Engineer: How does a binder cover a patch of greasy isoleucine and leucine side chains while also accommodating the charged residues and strand backbone around it? That is the problem at this site on a bacterial plasmid maintenance system killer protein.

The target sequence is: MNTKKVVITNKAIKDIKSLPKHIIINLRTWIATVNKIGLVNTRKLKGYHDEPLQGNRKGQRSVRLNKAYRAIYKQYDNGDIELSYIEVIEVNKHKY

The starting nanobody is: QVQLVESGGGSVQAGGSLRLSCAASGQISSFNAVGWFRQAPGKEREGVAALNLVFGETYYADSVKGRFTVSLDNAKNTVYLQMNSLKPEDTALYYCAAKSGRTSYEFEASDANYWGQGTQVTVSA

Predicted starting complex, target first:
Amino acid sequence: MNTKKVVITNKAIKDIKSLPKHIIINLRTWIATVNKIGLVNTRKLKGYHDEPLQGNRKGQRSVRLNKAYRAIYKQYDNGDIELSYIEVIEVNKHKY
Amino acid sequence: QVQLVESGGGSVQAGGSLRLSCAASGQISSFNAVGWFRQAPGKEREGVAALNLVFGETYYADSVKGRFTVSLDNAKNTVYLQMNSLKPEDTALYYCAAKSGRTSYEFEASDANYWGQGTQVTVSA
């Protein structure tokens, strides 16, 4: 139950620096919310769609930043959160 | 190899102003944060002001809010600390610091990868 720190990987830093400004703002809002009320309570907020990942990414989670982007993170046993990378939510290309 | 070189320190009467500069040998935009720390004799080093370059935020210690302003001039590759309404307790050795690579969201002294040599600020009563 210790105070949490959000650790940002080299990959995530590169991803963040290339994001549109409004997505960066949404990410900052999520980090601030986690710092204020904790990760467990933040997951209860409907708009974030915080979900576990499956398969070869099992153990990681995603939080939605908007309809186009999500942040991939994991939580360590000490309560720290690691932002691993930001990815575009996959678009269905074959609908054309 | 990145070098940080501070300048602009000196002696000033209480209520006065100084502007510190930190010139970087590498592109400042490649860092995750840049900022200013200070250490007075017999005290631990403390954070003064910082620019978070990943998220575009500024941070100030409570003791300097409203009096100090940190800024960046990308064209000159230089970080500034404008210090107004100086007080005797602002007397310290001021360091420019920067971090890159994997890091926490906040800029703490233990995160810094690069340090300047420091510039002395002395504020007389």
């Amino acid at each position: 139950m210790n105070t949490k720190k959000v650790v940002i990987t080299n990959k995530a830093i590169k991803d963040i620096k290339s994001l549109p400004k409004h997505i960066i703002i949404n990410l900052r809002t999520w980090i601030a919310t986690v710092n204020k009320i904790g990760l467990v309570n933040t997951r209860k907020l409907k708009g974030y769609h915080d979900e576990p990942l499956q398969g070869n990414r099992k153990g990681q989670r995603s939080v939605r930043l908007n309809k186009a982007y999500r942040a991939i993170y994991k939580q360590y046993d000490n309560g720290d959160i690691e932002l691993s990378y930001i990815e575009v939510i996959e678009v269905n290309k074959h609908k054309y | 190899q990145v070098q940080l070189v501070e300048s602009g320190g000196g002696s000033v009467q209480a209520g006065g102003s100084l502007r510190l500069s930190c010139a970087a040998s590498g592109q400042i935009s490649s860092f995750n944060a840049v900022g200013w720390f200070r250490q007075a004799p017999g005290k631990e080093r403390e954070g003064v002001a910082a620019l978070n370059l990943v998220f575009g935020e500024t941070y100030y210690a409570d003791s300097v809010k409203g009096r100090f302003t940190v800024s960046l001039d990308n064209a000159k590759n230089t970080v500034y600390l404008q210090m107004n309404s100086l007080k005797p307790e602002d007397t310290a050795l001021y360091y420019c610091a920067a971090k890159s690579g994997r890091t926490s969201y906040e800029f703490e002294a233990s995160d810094a990868n690069y340090w300047g040599q420091g510039t002395q600020v002395t504020v007389s009563a």

Analyst: The structures are computed models, and whether a change strengthens, weakens or maintains binding is likewise calculated, not measured. Each variant is compared with the baseline, the best design up to that point. Numbering runs sequentially along each chain and follows no antibody scheme.

Engineer: What happens with Ser30 to Met in the binder's CDR1 loop, together with Ser104 to Gly in CDR3?

Analyst: The pair is predicted to diminish binding. In the baseline, Ser30 has no stable contact and Ser104 only grazes target Val6 and Val7. The variant cannot be placed reliably on the target. Glycine may loosen CDR3, but these sparse contacts explain little, and neither substitution can be blamed alone.

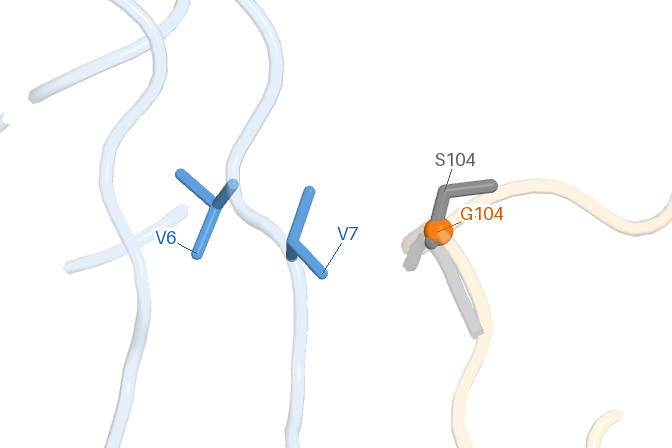
Ser104 to Gly beside target Val6 and Val7, with the old side chain in gray, the new in orange and target residues in blue. Here and below, any dashes link polar atoms that lie close in one sampled model; the text counts only contacts that most of the models share.

Engineer: And Phe31 to Tyr in CDR1, with Phe55 to Arg in CDR2?

Analyst: That combination is predicted to be severely damaging. Phe31 merely brushes target Lys17, but Phe55 nestles among target Ile8, Ile16, Ile24, Leu27, Arg28 and Ile31. No dependable bound arrangement emerges afterwards. Putting a positive charge in this hydrophobic pocket is a plausible cause, though its effect is not isolated.

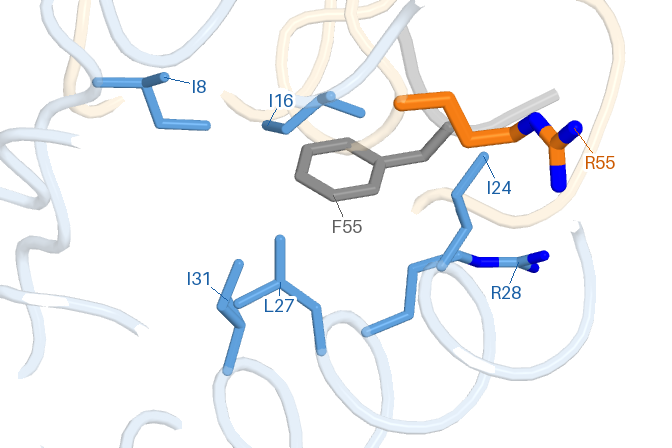
Phe55 to Arg among target Ile8, Ile16, Ile24, Leu27, Arg28 and Ile31.

Engineer: What about Tyr105 to Trp in CDR3?

Analyst: It is predicted to diminish binding. Tyr105 forms a backbone-to-backbone hydrogen bond with target Val6 and rests against Ile8 and Ile31. With tryptophan the binder's placement becomes uncertain, perhaps because the larger ring cannot fit while the backbones stay paired.

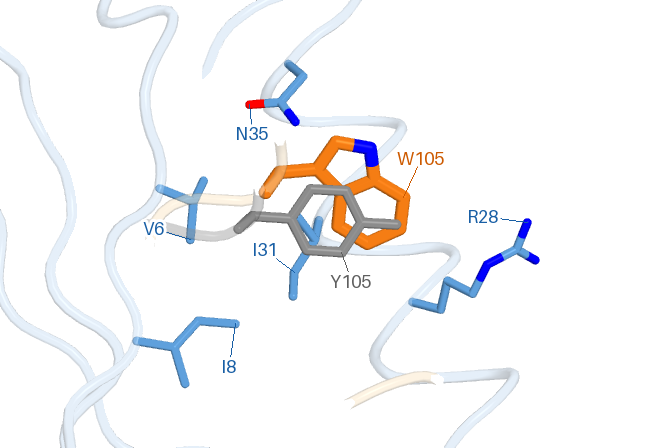
Tyr105 to Trp with target Val6, Ile8, Arg28, Ile31 and Asn35.

Engineer: How does Ser104 to Arg fare?

Analyst: It is predicted to be tolerated, and the baseline stays unchanged. Where serine skims target Val6 and Val7, arginine lies against target Lys5. That brings two positive charges close, so repulsion may cancel the benefit of extra packing.

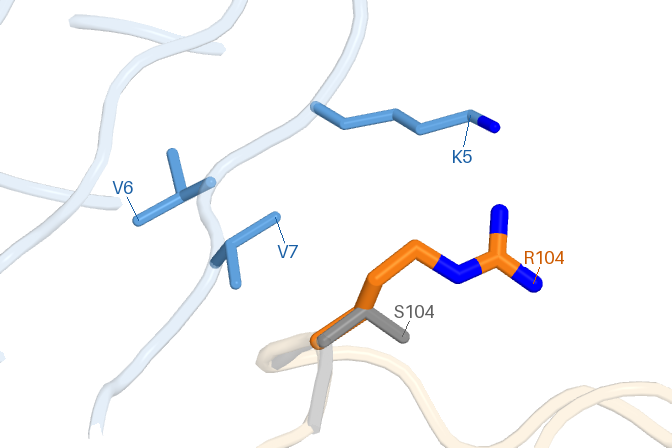
Ser104 to Arg beside target Lys5, Val6 and Val7.

Engineer: What about Val54 to Pro in CDR2, together with Gly101 to Ala in CDR3?

Analyst: The two are predicted to diminish binding drastically. In the baseline, Val54 rests against target Ile16, and Gly101 makes only light contact with target Asn10 and Ile13. The variant has no reliably modelled position on the target. Proline restricts the backbone, and alanine allows fewer conformations than glycine, so either could distort its loop, but their effects cannot be separated.

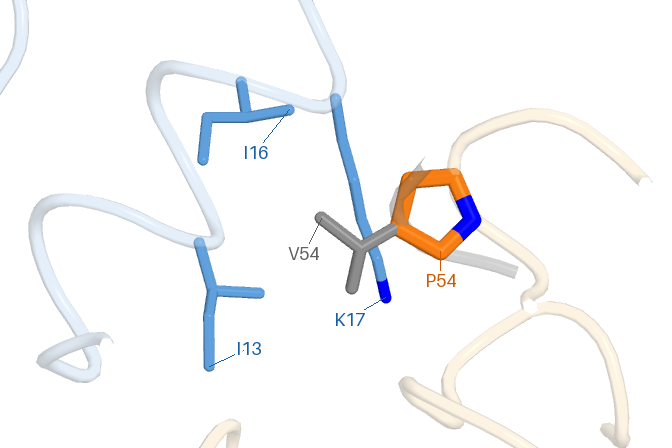
Val54 to Pro near target Ile13, Ile16 and Lys17, with the variant superimposed on the baseline's pose.

Engineer: And Ser30 to Arg in CDR1?

Analyst: Predicted binding is essentially unchanged, so serine stays. Neither side chain engages the target consistently, which suggests that a long, charged residue here can simply remain in water.

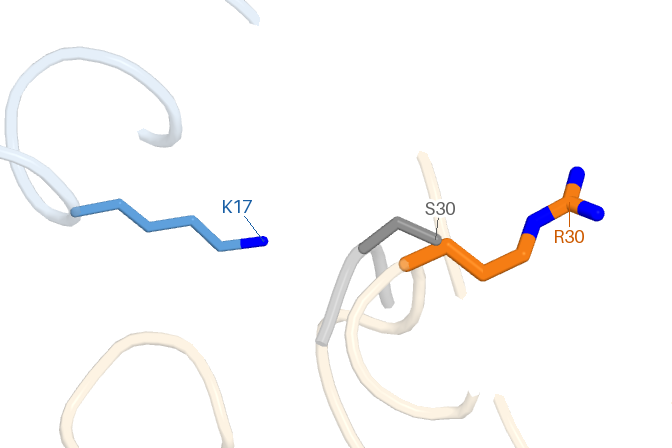
Ser30 to Arg, shown with target Lys17.

Engineer: What does Thr103 to Ile do in CDR3?

Analyst: This substitution is predicted to boost binding, and the variant becomes the baseline. Isoleucine keeps threonine's main-chain hydrogen bond with target Ile8 and adds packing against that same residue, although binder Arg102 loses its contact with target Val7. Both side chains are beta-branched and suit an extended backbone, so the gain probably comes from adding nonpolar surface without disturbing the pairing.

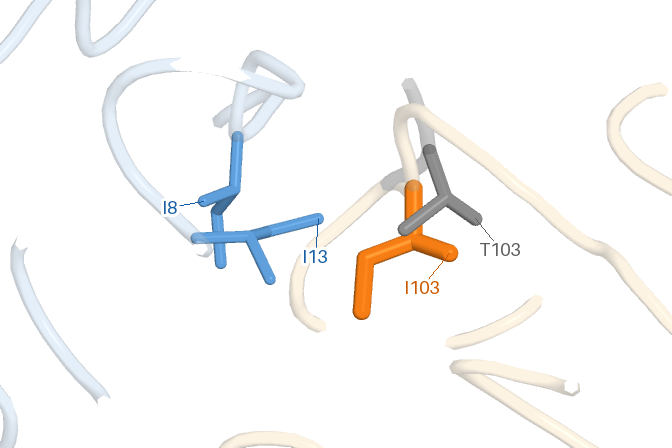
Thr103 to Ile beside target Ile8 and Ile13.

Engineer: What follows from Phe55 to Ile with Tyr105 to Arg?

Analyst: Together they are predicted to diminish binding sharply. Ile55 retains a backbone hydrogen bond to target Arg28 but loses all of phenylalanine's pocket packing. Arg105 still pairs with target Val6, and touches Ile31 and Ala32 instead of Ile8 and Ile31. Two salt bridges disappear, from binder Glu57 to target Arg28 and from binder Asp111 to target Lys5. Binder Gly56 gains a backbone hydrogen bond to that arginine and Ser104 leans on that lysine, apparently too little to compensate.

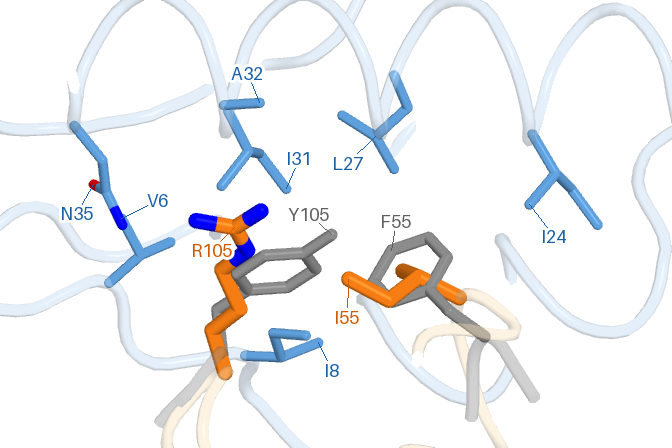
Phe55 to Ile and Tyr105 to Arg with target Val6, Ile8, Ile24, Leu27, Ile31, Ala32 and Asn35.

Engineer: And Asn32 to Leu in CDR1?

Analyst: It is predicted to be highly damaging. Asn32 sits against target Ile13, whereas the leucine variant finds no convincing position on the target. The two side chains are similar in size, so asparagine's polarity or flat amide may matter, even beside a hydrophobic partner.

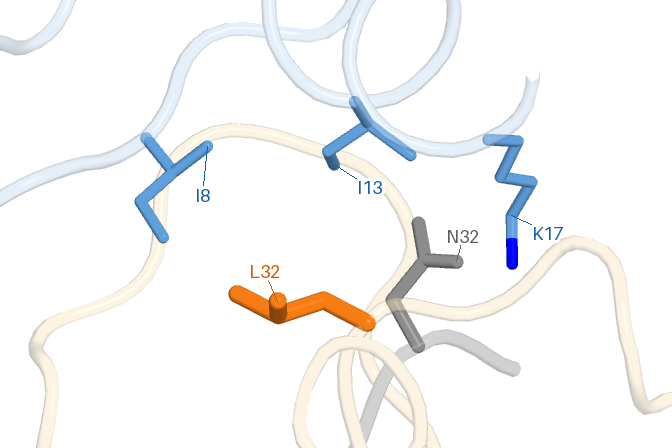
Asn32 to Leu near target Ile8, Ile13 and Lys17.

Engineer: What about Asp111 to Leu in CDR3?

Analyst: That is predicted to diminish binding. Aspartate forms a salt bridge with target Lys5, while leucine makes no lasting contact. Losing the charge pair is the likely cost.

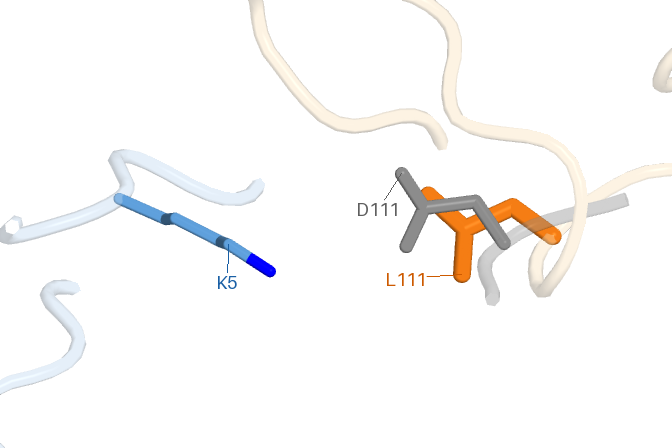
Asp111 to Leu with target Lys5.

Engineer: How does Phe55 to Tyr compare with the baseline?

Analyst: It is predicted to diminish binding greatly. Phenylalanine fills the target's hydrophobic pocket and makes a backbone hydrogen bond to its Arg28, but tyrosine yields no trustworthy complex. The only addition is a hydroxyl, which may crowd the pocket or be buried without a hydrogen-bonding partner.

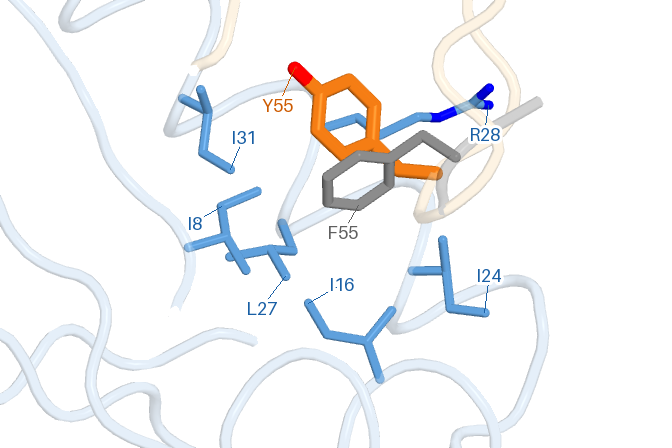
Phe55 to Tyr among target Ile8, Ile16, Ile24, Leu27, Arg28 and Ile31.

Engineer: What happens with Asn32 to His?

Analyst: Histidine is predicted to be tolerated, though it is not carried forward. It preserves the contact with target Ile13, while binder Ile103 stops packing against target Ile8. Being flat and polar, histidine may stand in for asparagine in a way that leucine cannot.

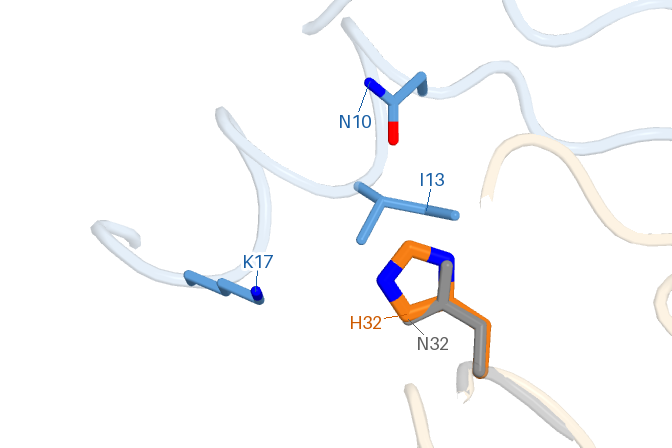
Asn32 to His near target Asn10, Ile13 and Lys17.

Engineer: And Asn32 to Ile?

Analyst: This one is predicted to be very damaging. Ile32 still meets target Ile13, and binder Arg102 regains target Val7. However, binder Phe55 and Ile103 lose their packing with target Ile16 and Ile8 respectively, and the Asp111 salt bridge to target Lys5 breaks. Such scattered losses suggest that a branched aliphatic residue here shifts how the whole binder sits.

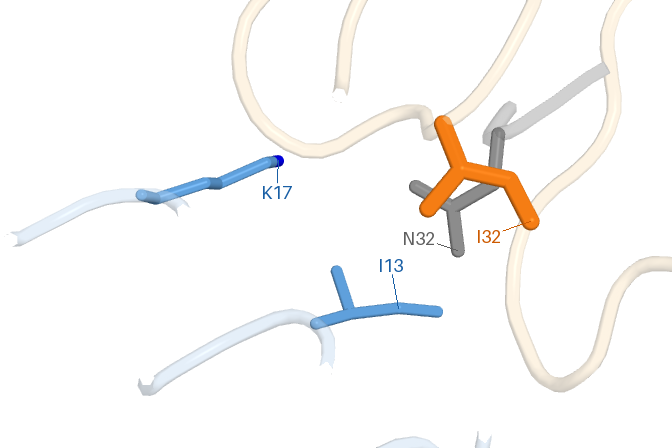
Asn32 to Ile near target Ile13 and Lys17.

Engineer: What does Phe55 to Leu do?

Analyst: Leucine is predicted to be advantageous, and it joins Ile103 in the baseline. It keeps contact with target Ile8, Ile16, Leu27 and Arg28, including the backbone hydrogen bond, while giving up Ile24 and Ile31. Elsewhere, binder Ser104 settles against target Lys5, and binder Glu106 gains a hydrogen bond to target Asn35. A smaller nonpolar residue may let CDR3 seat better. Shape probably counts too, since isoleucine loses the pocket contacts, albeit alongside a second substitution.

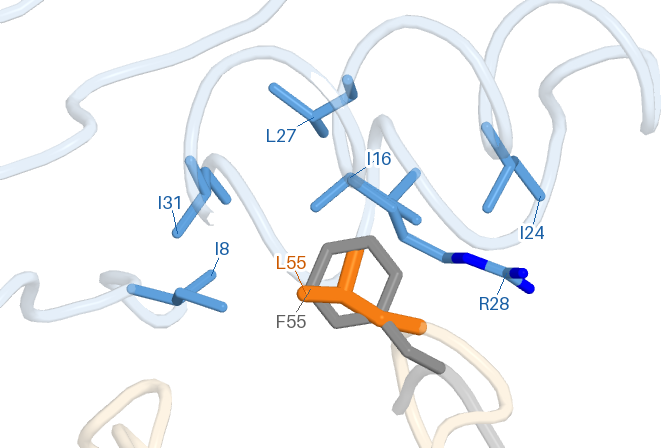
Phe55 to Leu among target Ile8, Ile16, Ile24, Leu27, Arg28 and Ile31.

Engineer: How about Val54 to Glu with Ile103 to Asn?

Analyst: The pair is predicted to diminish binding steeply. In the baseline, Val54 covers target Ile13 and Ile16, and Ile103 both pairs with and presses against target Ile8. The variant has no well-defined binding position. Charged and polar groups are presumably costly to bury against these isoleucines, but each substitution's share is unknown.

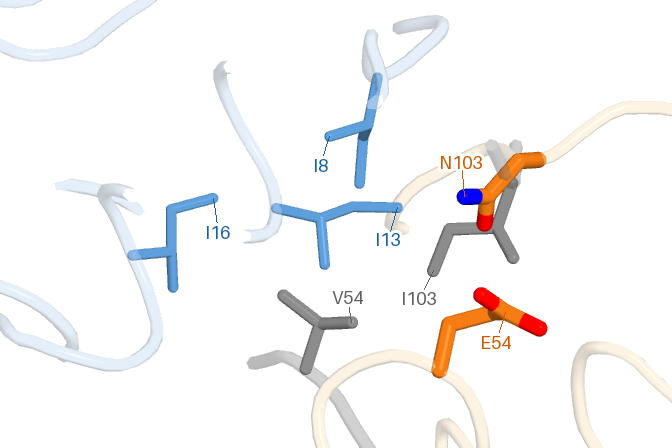
Ile103 to Asn and Val54 to Glu with target Ile8, Ile13 and Ile16.

Engineer: And Ile103 to Val?

Analyst: Valine is predicted to be tolerated, with isoleucine remaining in the baseline. Both the backbone hydrogen bond and the packing with target Ile8 survive, though binder Leu55 loses touch with target Ile16. Either beta-branched hydrophobic residue seems to serve here.

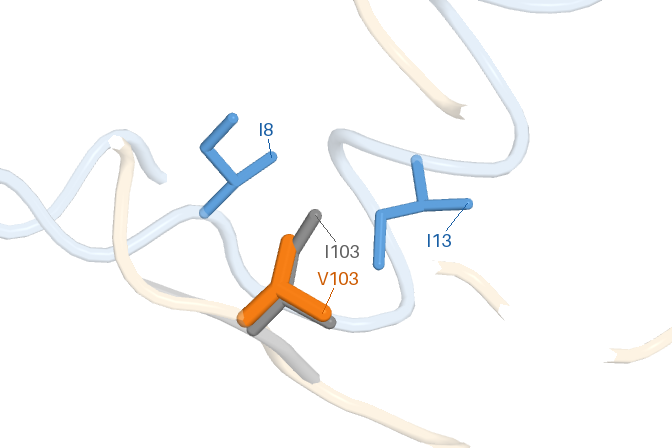
Ile103 to Val beside target Ile8 and Ile13.

Engineer: What comes of Ser104 to Ala with Glu106 to Arg, both in CDR3?

Analyst: They are predicted to boost binding, and both enter the baseline. Ala104 stays against target Lys5 but lacks serine's hydrogen bond to it. Arg106 only grazes target Asn35, to which glutamate makes a hydrogen bond. With two hydrogen bonds gone, the contacts do not explain the gain, and neither substitution can take the credit alone.

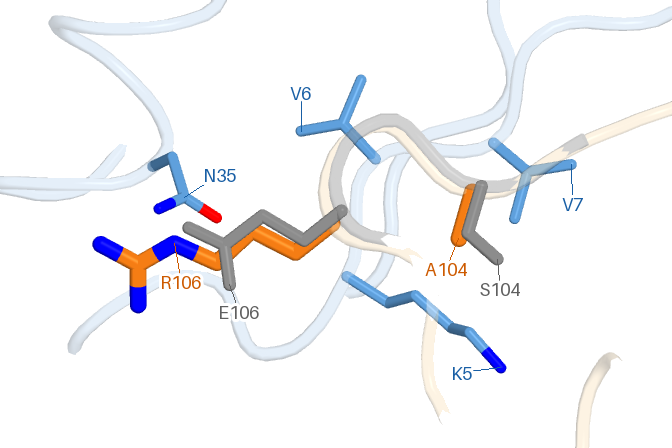
Ser104 to Ala and Glu106 to Arg with target Lys5, Val6, Val7 and Asn35.

Engineer: What about Ala109 to Pro in CDR3?

Analyst: It is predicted to be neutral, so alanine stays. Neither residue has a persistent target contact, and the loop appears able to accept proline's restricted backbone at this point.

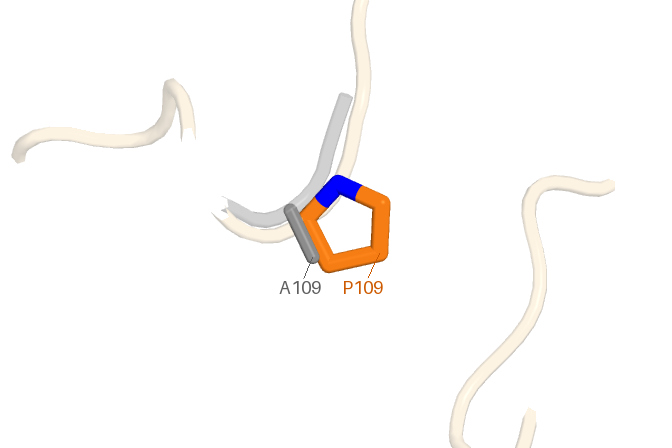
Ala109 to Pro, with no target residue close enough to be drawn.

Engineer: And Asn52 to Arg in CDR2?

Analyst: That substitution is predicted to be strongly damaging. Asn52 has only a glancing contact with target Ile8, and arginine holds no steady contact at all. So small a loss does not account for the outcome, although the longer, charged side chain might disturb the loop carrying Val54 and Leu55.

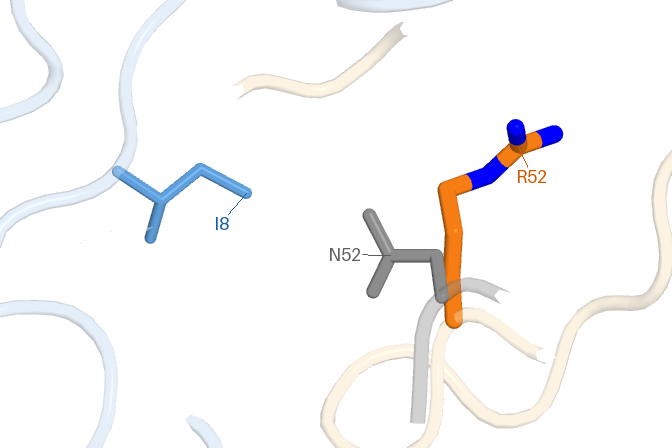
Asn52 to Arg near target Ile8.

Engineer: Which design comes out best overall?

Analyst: The one combining Phe55 to Leu, Thr103 to Ile, Ser104 to Ala and Glu106 to Arg. It is predicted to bind far better than the starting nanobody, and its interface is modelled with confidence.

Its sequence is: QVQLVESGGGSVQAGGSLRLSCAASGQISSFNAVGWFRQAPGKEREGVAALNLVLGETYYADSVKGRFTVSLDNAKNTVYLQMNSLKPEDTALYYCAAKSGRIAYRFEASDANYWGQGTQVTVSA

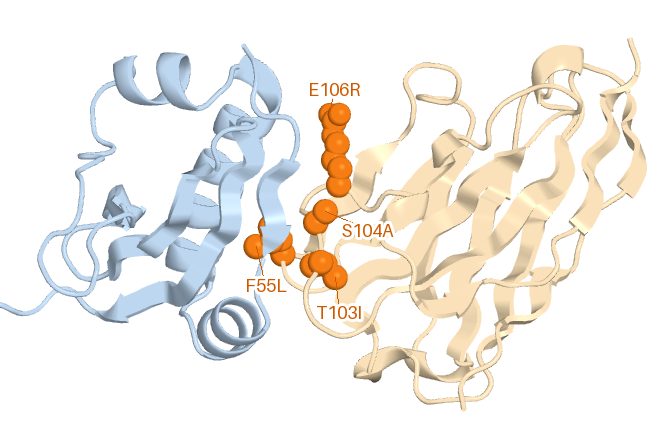
The final complex, with the target in pale blue, the binder in pale orange and side chains that differ from the start as orange spheres.

Engineer: So what does this target want from a binder?

Analyst: The predictions favor hydrophobic packing from CDR2 alongside backbone pairing from CDR3. Binder Val54 covers target Ile13 and Ile16, and Leu55 fits against target Ile8, Leu27 and Arg28. Isoleucine or valine at binder position 103 pairs with target Ile8, while Tyr105 pairs with target Val6 and rests on Ile31, Ala32 and Asn35. Binder position 32 suits a flat, polar asparagine or histidine. Around this core, binder Glu57, Arg102 and Asp111 form modelled salt bridges with target Arg28, Glu82 and Lys5 respectively, though only Asp111 is probed by substitution. Binder Ala104 and Arg106 are favored as a pair.

On the binder, the predictions argue against tyrosine at 55, leucine or isoleucine at 32, arginine at 52, tryptophan at 105 and leucine at 111. Charged or polar replacements at 54, 55 and 103, and proline at 54, also look unfavorable, though that evidence comes from paired substitutions.